Mutating a nanobody against a Bradyrhizobium DUF3658 protein

The target is a DUF3658 domain-containing protein from Bradyrhizobium: MLSILDGIMFPMHSLLTVGGKMSPELVDQTILASCKPQFLKVIRIIGDVDRVMNGTKVDFIADRIKALVKAGRLEAAGNLNRWEASEIRLTGK

The starting nanobody, numbered sequentially along its chain: QVQLVESGGGLVQPGRSLRLSCAASGYNYYGFFLAWYRQAPGKQRELVASIFSRGSTYYADSVKGRFTISRDNGKNTVYLQMNSLKPEDTAVYYCNVPVLDYWGQGTQVTVSS

Here is the predicted structure of the unmutated complex.
Amino acid sequence: MLSILDGIMFPMHSLLTVGGKMSPELVDQTILASCKPQFLKVIRIIGDVDRVMNGTKVDFIADRIKALVKAGRLEAAGNLNRWEASEIRLTGK
Amino acid sequence: QVQLVESGGGLVQPGRSLRLSCAASGYNYYGFFLAWYRQAPGKQRELVASIFSRGSTYYADSVKGRFTISRDNGKNTVYLQMNSLKPEDTAVYYCNVPVLDYWGQGTQVTVSS
């Protein structure tokens, strides 16, 4: 059984059987879906992810954002160790 | 139209408490989350605390353990309880709806002997 979240296909049991743990892949996909070519405040992206992913911790989302910047999927403005003062956007523009 | 009204600021002695309120109108419950920022003279605005749509919270390190953010959905109001206030907490405090990039007018908090 598959569920659809913001145009992304996920196995239903992945969403239900994480056992209170967040799937890094699902969080990453949700972060990327919330980002745009223009810079947005990191707190806005965290809030978007929190809104759609029940039980997602703020610190975990912030760590995944750092990982996506390191992986070249996002660009940061500001120091992501200070994410509360930083912005991000999709890479490739 | 969305409106944000902050209140509860004032002049207090170090170690005392204040409770700030941000009353919101014209917003959608499902998309709403609110952040408190503060700006001291000559400094950039900084994030203090946030309460997200599903109730999780964030606090800046400088206020952890002293400040508590909470929400009353029946009144469409978010509160910032500020305990053990220090002179370093002196600032104009603003509430912000990050999804809309919308700001209140600010309320002055002054912590001084």

All structures and binding outcomes here are predictions from modeled complexes, not measurements.

The first trial, F52T+R54G+V99A, makes a far poorer predicted binder than the starting design, our first baseline. In that design's CDR2 loop, F52 lies against target residues I43, I46, G47, D50 and V58, while R54 hydrogen bonds to the target's D50 and R51. In CDR3, V99 rests on target R44. With all three side chains cut down, the model cannot place the nanobody with confidence. Lost contact surface is a likely cause, though the mutations can't be judged separately.

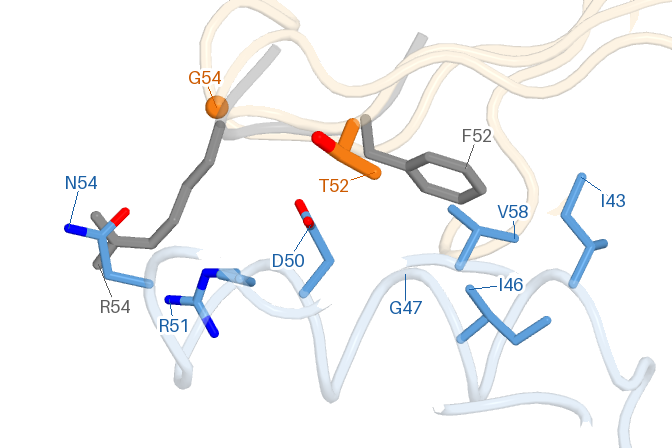
F52T and R54G laid onto the baseline pose near target I43, D50 and R51, with old side chains in gray, new ones in orange and target residues in blue. Only one of the repeated predictions is pictured each time, with dashes for its possible hydrogen bonds; some don't hold up in repeat predictions, and the text doesn't count them.

With G31I+S53T+V99W, predicted binding is stronger. Where valine reached only target R44, W99 lies against R44, G47 and R51 and hydrogen bonds to D48. Tryptophan plausibly suits this spot, offering a flat face to the arginines and a ring NH to the aspartate. T53 keeps serine's contact with target R51 and adds a backbone hydrogen bond to D50, although the binder's S56 loses its own bond to that residue. I31, in CDR1, makes no lasting contact. No mutation is tested alone, and all three enter the baseline.

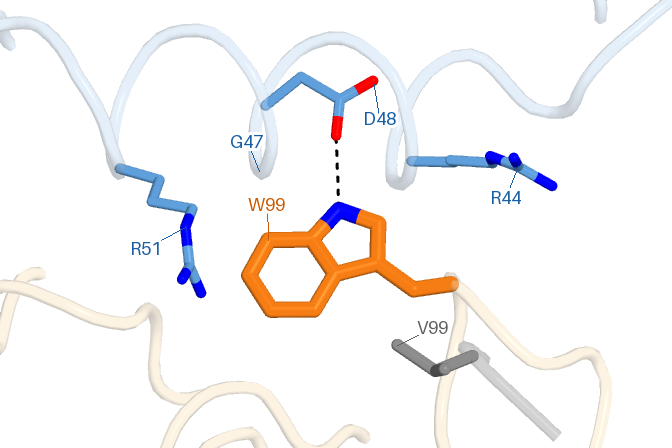
V99W with target R44, G47, D48 and R51.

F52S leaves the nanobody much less likely to bind, by the model. The phenylalanine ring covers a largely hydrophobic patch around target I43, I46, G47 and V58. Serine is small and polar, so it probably leaves that patch bare, and no reliable pose emerges.

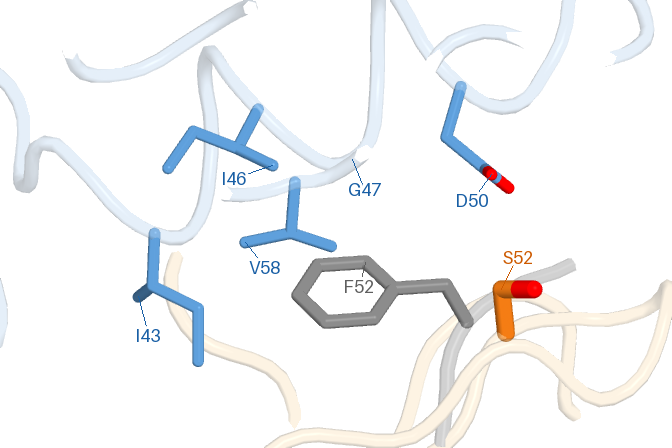
F52S laid onto the baseline pose, with target I43, I46, G47, D50 and V58.

Next comes T53L+S56D, computed to be strongly unfavorable. In the baseline, T53 bonds to target D50 through its backbone and touches R51, while S56 only grazes target D50, T56 and V58. The variant has no dependable pose. Leucine may crowd the CDR2 turn, or the new aspartate may be repelled by target D50.

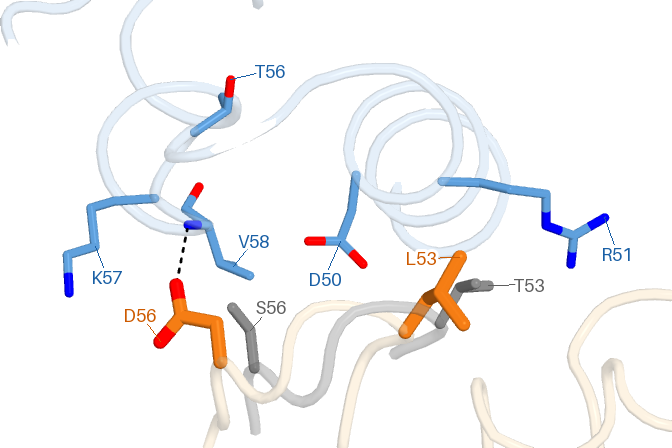
T53L and S56D near target D50, R51, T56 and V58.

Predicted binding is far weaker with S50K. This small serine at the start of CDR2 just brushes target I43, and with lysine there the model settles on no clear complex. A light contact need not mean spare room: a long, charged side chain probably fits badly beside the hydrophobic core of the interface.

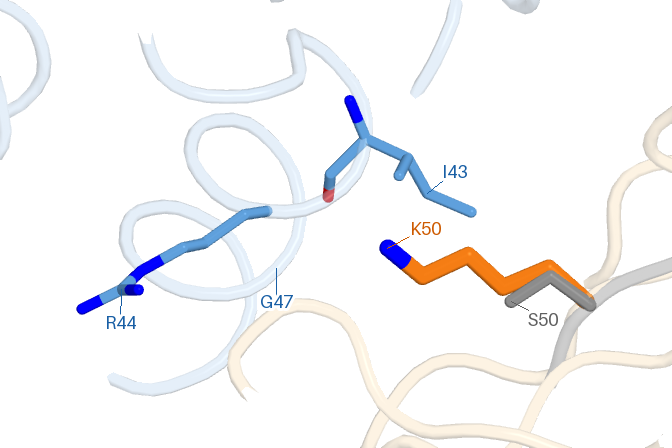
S50K laid onto the baseline pose, with target I43, R44 and G47.

R54F gives a much poorer predicted binder. The arginine lies against target D50 and N54, and its side chain hydrogen bonds to the backbone of D50 and R51, near the end of a target helix. A phenylalanine side chain cannot donate such bonds, which may be why no convincing pose remains.

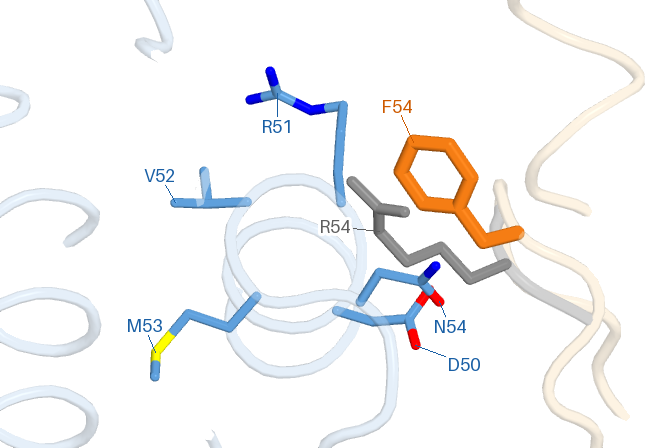
R54F beside target D50, R51 and N54.

The model rates F52W as far less likely to bind. Tryptophan is aromatic like the phenylalanine it replaces, yet the fit against target I43, I46, G47, D50 and V58 gives way to an uncertain pose. Since serine also does badly here, the patch seems to select for shape, and the double ring may be too large.

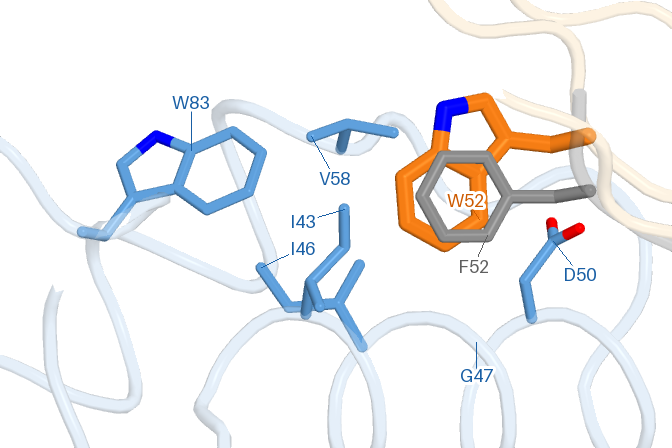
F52W among target I43, I46, G47, D50, V58 and W83.

R54Y is computed to be very unfavorable. Tyrosine keeps a hydrogen bond to the backbone of target R51 and lies against R51 and N54, but gives up arginine's bonds to D50. The nanobody also shifts, so that F33 in CDR1 leaves target R44 and W99 loses its bond to D48. The cost may come partly from these more distant losses.

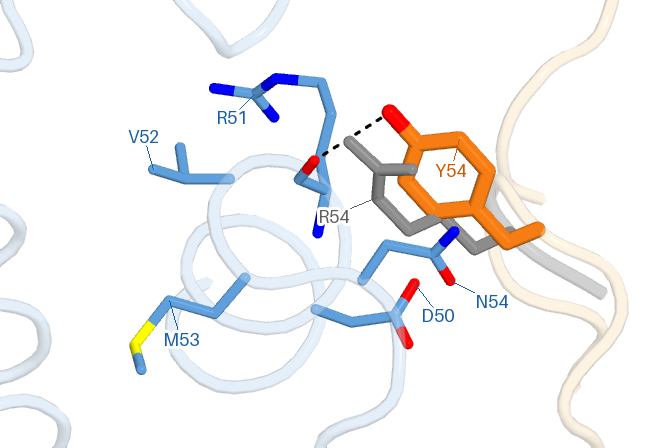
R54Y with target D50, R51 and N54.

With F33L+R54Y+S56T, predicted binding is again far weaker, and the model finds no trustworthy arrangement. Baseline F33 covers target I43, R44 and G47. Glycine leaves a flat spot on a helix, which a ring may cover better than leucine's branched tip. But R54Y is already costly alone, so this says little about F33L or about the peripheral S56T.

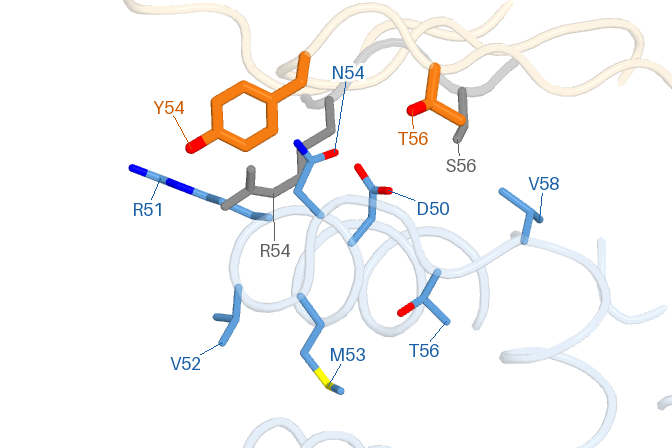
R54Y and S56T near target D50, R51, N54, T56 and V58.

F52Y+Y58R is a far poorer predicted binder, with no well-defined pose. The first mutation adds a hydroxyl to the ring on the hydrophobic patch, where it might be buried without a partner. The second removes a CDR2 tyrosine that lies against target W83 and E84 and hydrogen bonds to the latter. Arginine could in principle pair with that glutamate, but nothing here suggests it does. Either mutation could be responsible.

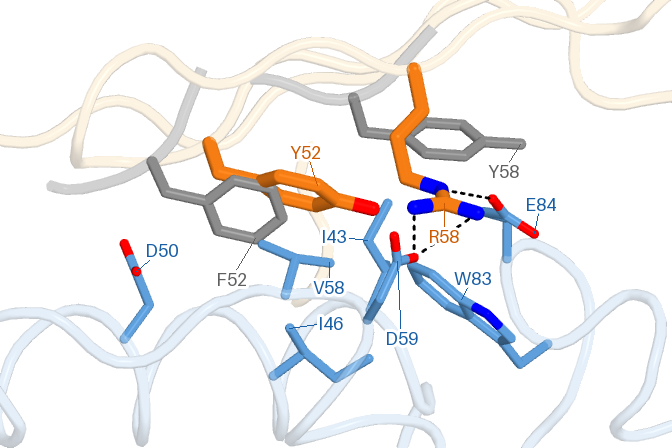
F52Y and Y58R with target I43, I46, D50, V58, W83 and E84.

R54Y+L100I is more likely to bind, by the model. As before, Y54 trades arginine's bonds to target D50 for contact with R51 and N54, keeping a bond to the R51 backbone, and the pose shifts. This time the binder's D101 gains a salt bridge to target K41, while F52 slips off I43.

L100I is all that separates this design from R54Y alone, yet neither leucine nor isoleucine at 100 touches the target consistently. Its effect is presumably indirect, perhaps a reshaping of CDR3 that brings D101 into reach. The lesson is that a mutation's value can depend on its company. Both join the baseline.

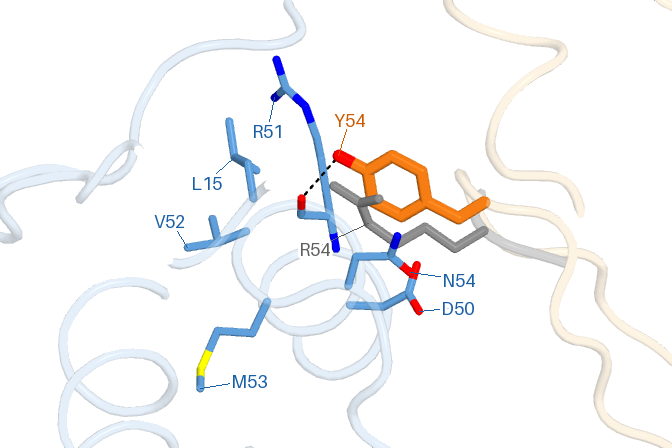
R54Y with target D50, R51 and N54.

For F33Y+F52M+W99A, the computed effect is strongly unfavorable. Y33 makes new hydrogen bonds to target D48 and the backbone of R44, but leaves I43. M52 holds on to target D50 and V58 while losing I46 and G47. A99 retains a backbone bond to R44, without tryptophan's bond to D48 or its contact with R51. Elsewhere, the binder's F32 picks up target R51, but the T53 bond to D50 and the D101 salt bridge disappear. The new contacts apparently cannot repay so much lost packing.

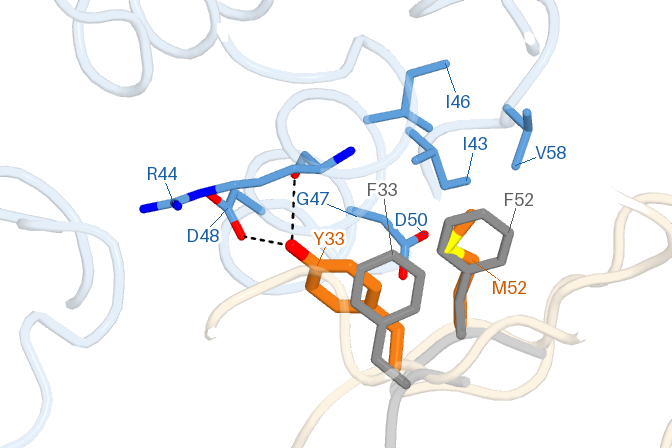
F52M and F33Y with target I43, R44, I46, G47, D48, D50 and V58.

Y58W yields a better predicted binder. Tyrosine touched target W83 and hydrogen bonded to E84, whereas tryptophan drops the bond and lies against both. Its broader ring may simply cover this target loop better. The gain comes even though the binder's F33 and P98 lose contact with target R44, and T53 with R51. W58 is carried into the baseline.

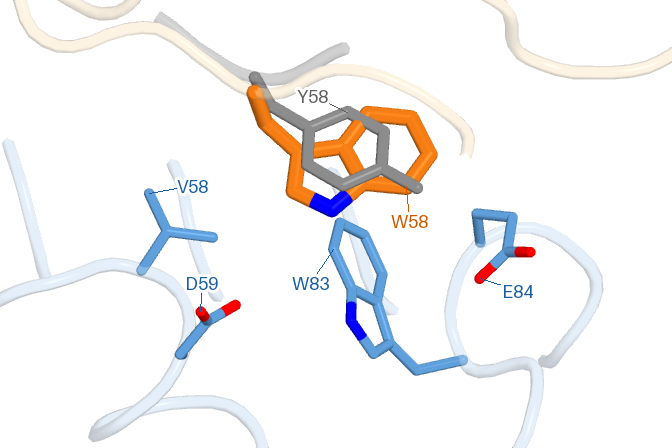
Y58W with target V58, D59, W83 and E84.

S50Y+T53Y+W58R makes predicted binding much weaker, and the pose becomes unreliable. One tyrosine replaces the small serine beside target I43, another replaces the threonine whose backbone bonds to D50, and arginine removes the ring from W83 and E84. Crowding and lost aromatic contact are both plausible, and this trial can't tell them apart.

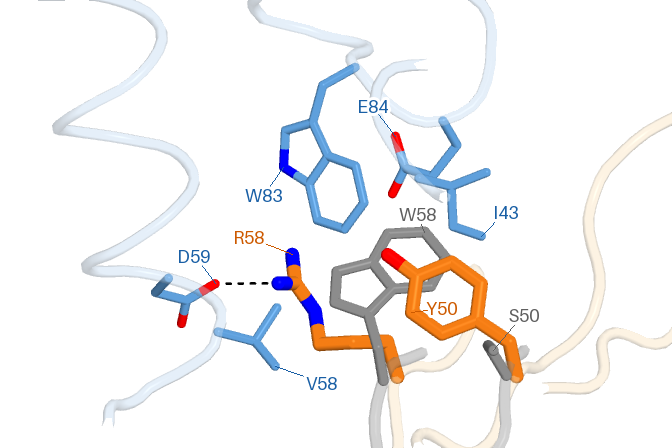
W58R and S50Y with target I43, V58, W83 and E84.

Y29A+F33V+S50N is far less likely to bind, according to the model, which offers no firm placement for it. Valine probably cannot span target I43 and G47 as F33 does, and asparagine adds polar bulk next to I43. Y29, in CDR1, has no persistent contact to lose, but that doesn't clear it of blame.

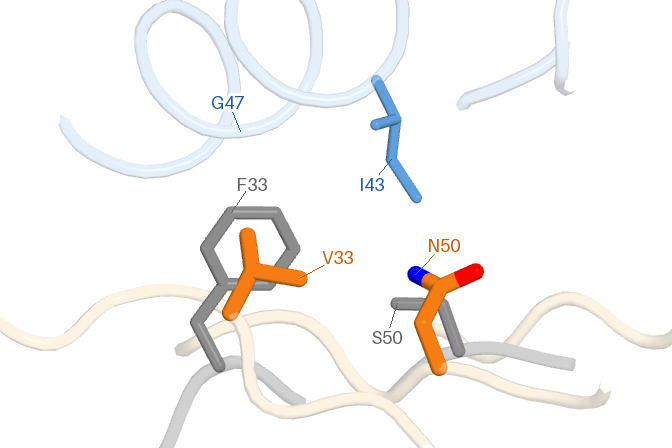
F33V and S50N with target I43 and G47.

Y29R on its own is a much poorer predicted binder. Neither side chain stays in touch with the target, so direct contacts don't explain it. The changes appear elsewhere: P98 regains target R44, but T53 loses its bond to D50, and W99 loses both D48 and R51. Y29 may help hold the binding loops in shape, or the added positive charge may be unwelcome near the target's arginines.

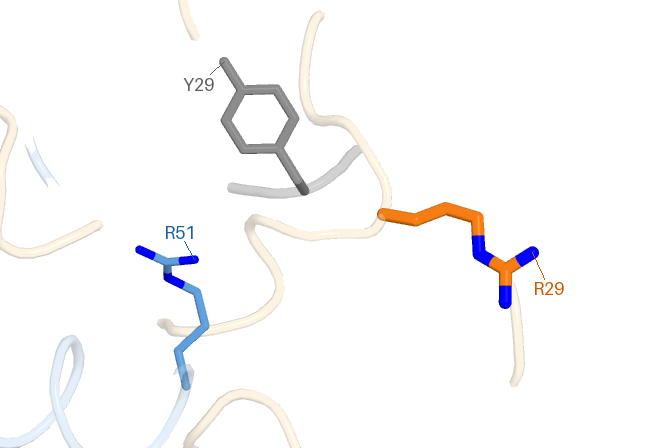
Y29R with target R51.

T53Q+W58L is computed to be highly unfavorable. Q53 loses the backbone bond to target D50 and only skims D50 and R51. L58 makes glancing contact with target I43, D59 and W83, where tryptophan sat against W83 and E84. Both positions loosen their hold, so both may contribute.

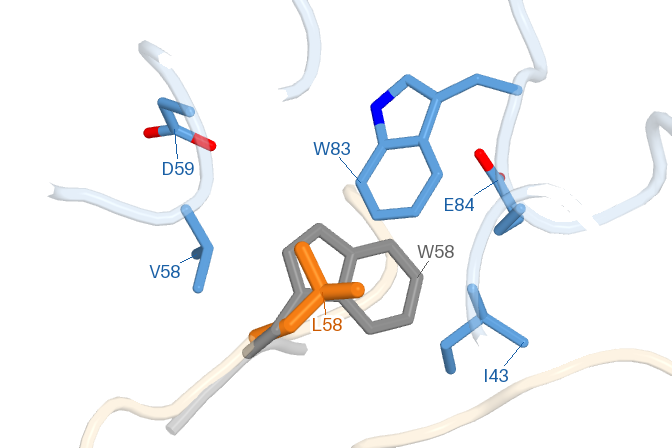
W58L with target I43, V58, D59, W83 and E84.

The best design overall carries G31I+S53T+R54Y+Y58W+V99W+L100I. It is a far better predicted binder than the start, and its interface is modeled with confidence.

Its sequence is: QVQLVESGGGLVQPGRSLRLSCAASGYNYYIFFLAWYRQAPGKQRELVASIFTYGSTWYADSVKGRFTISRDNGKNTVYLQMNSLKPEDTAVYYCNVPWIDYWGQGTQVTVSS

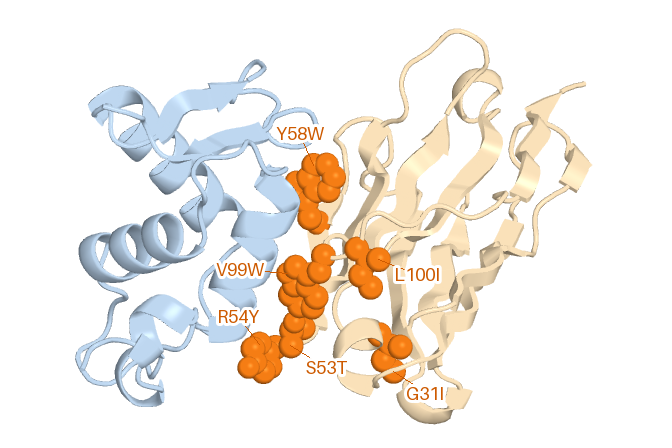
The whole final complex, with the target in pale blue, the binder in pale orange and the side chains that differ from the start as orange spheres.

For this target, the predictions favor well-fitted aromatic rings with a few hydrogen bonds around them. At the center, the binder's F52 covers target I43, I46, G47, D50 and V58, and both smaller and larger replacements fare badly. F33 helps cover I43 and G47, while framework L47 and CDR3 P98 also touch I43. On the flanks, the model prefers tryptophan at binder position 58, against target W83 and E84. The best design has another at 99, lying against target R44 and R51 and bonding to D48.

Binder position 54 appears to need a hydrogen bond donor for the backbone of target R51: arginine, or tyrosine when accompanied by I100. The predictions also favor compact residues at binder positions 50 and 53, with the backbone of 53 bonding to target D50, although larger residues at 53 were only tried in combination. They argue against lysine at 50, phenylalanine at 54 and trading away the interface rings. They also argue against treating residues off the interface as free to change, since positions 29 and 100 both sway predicted binding without any steady contact.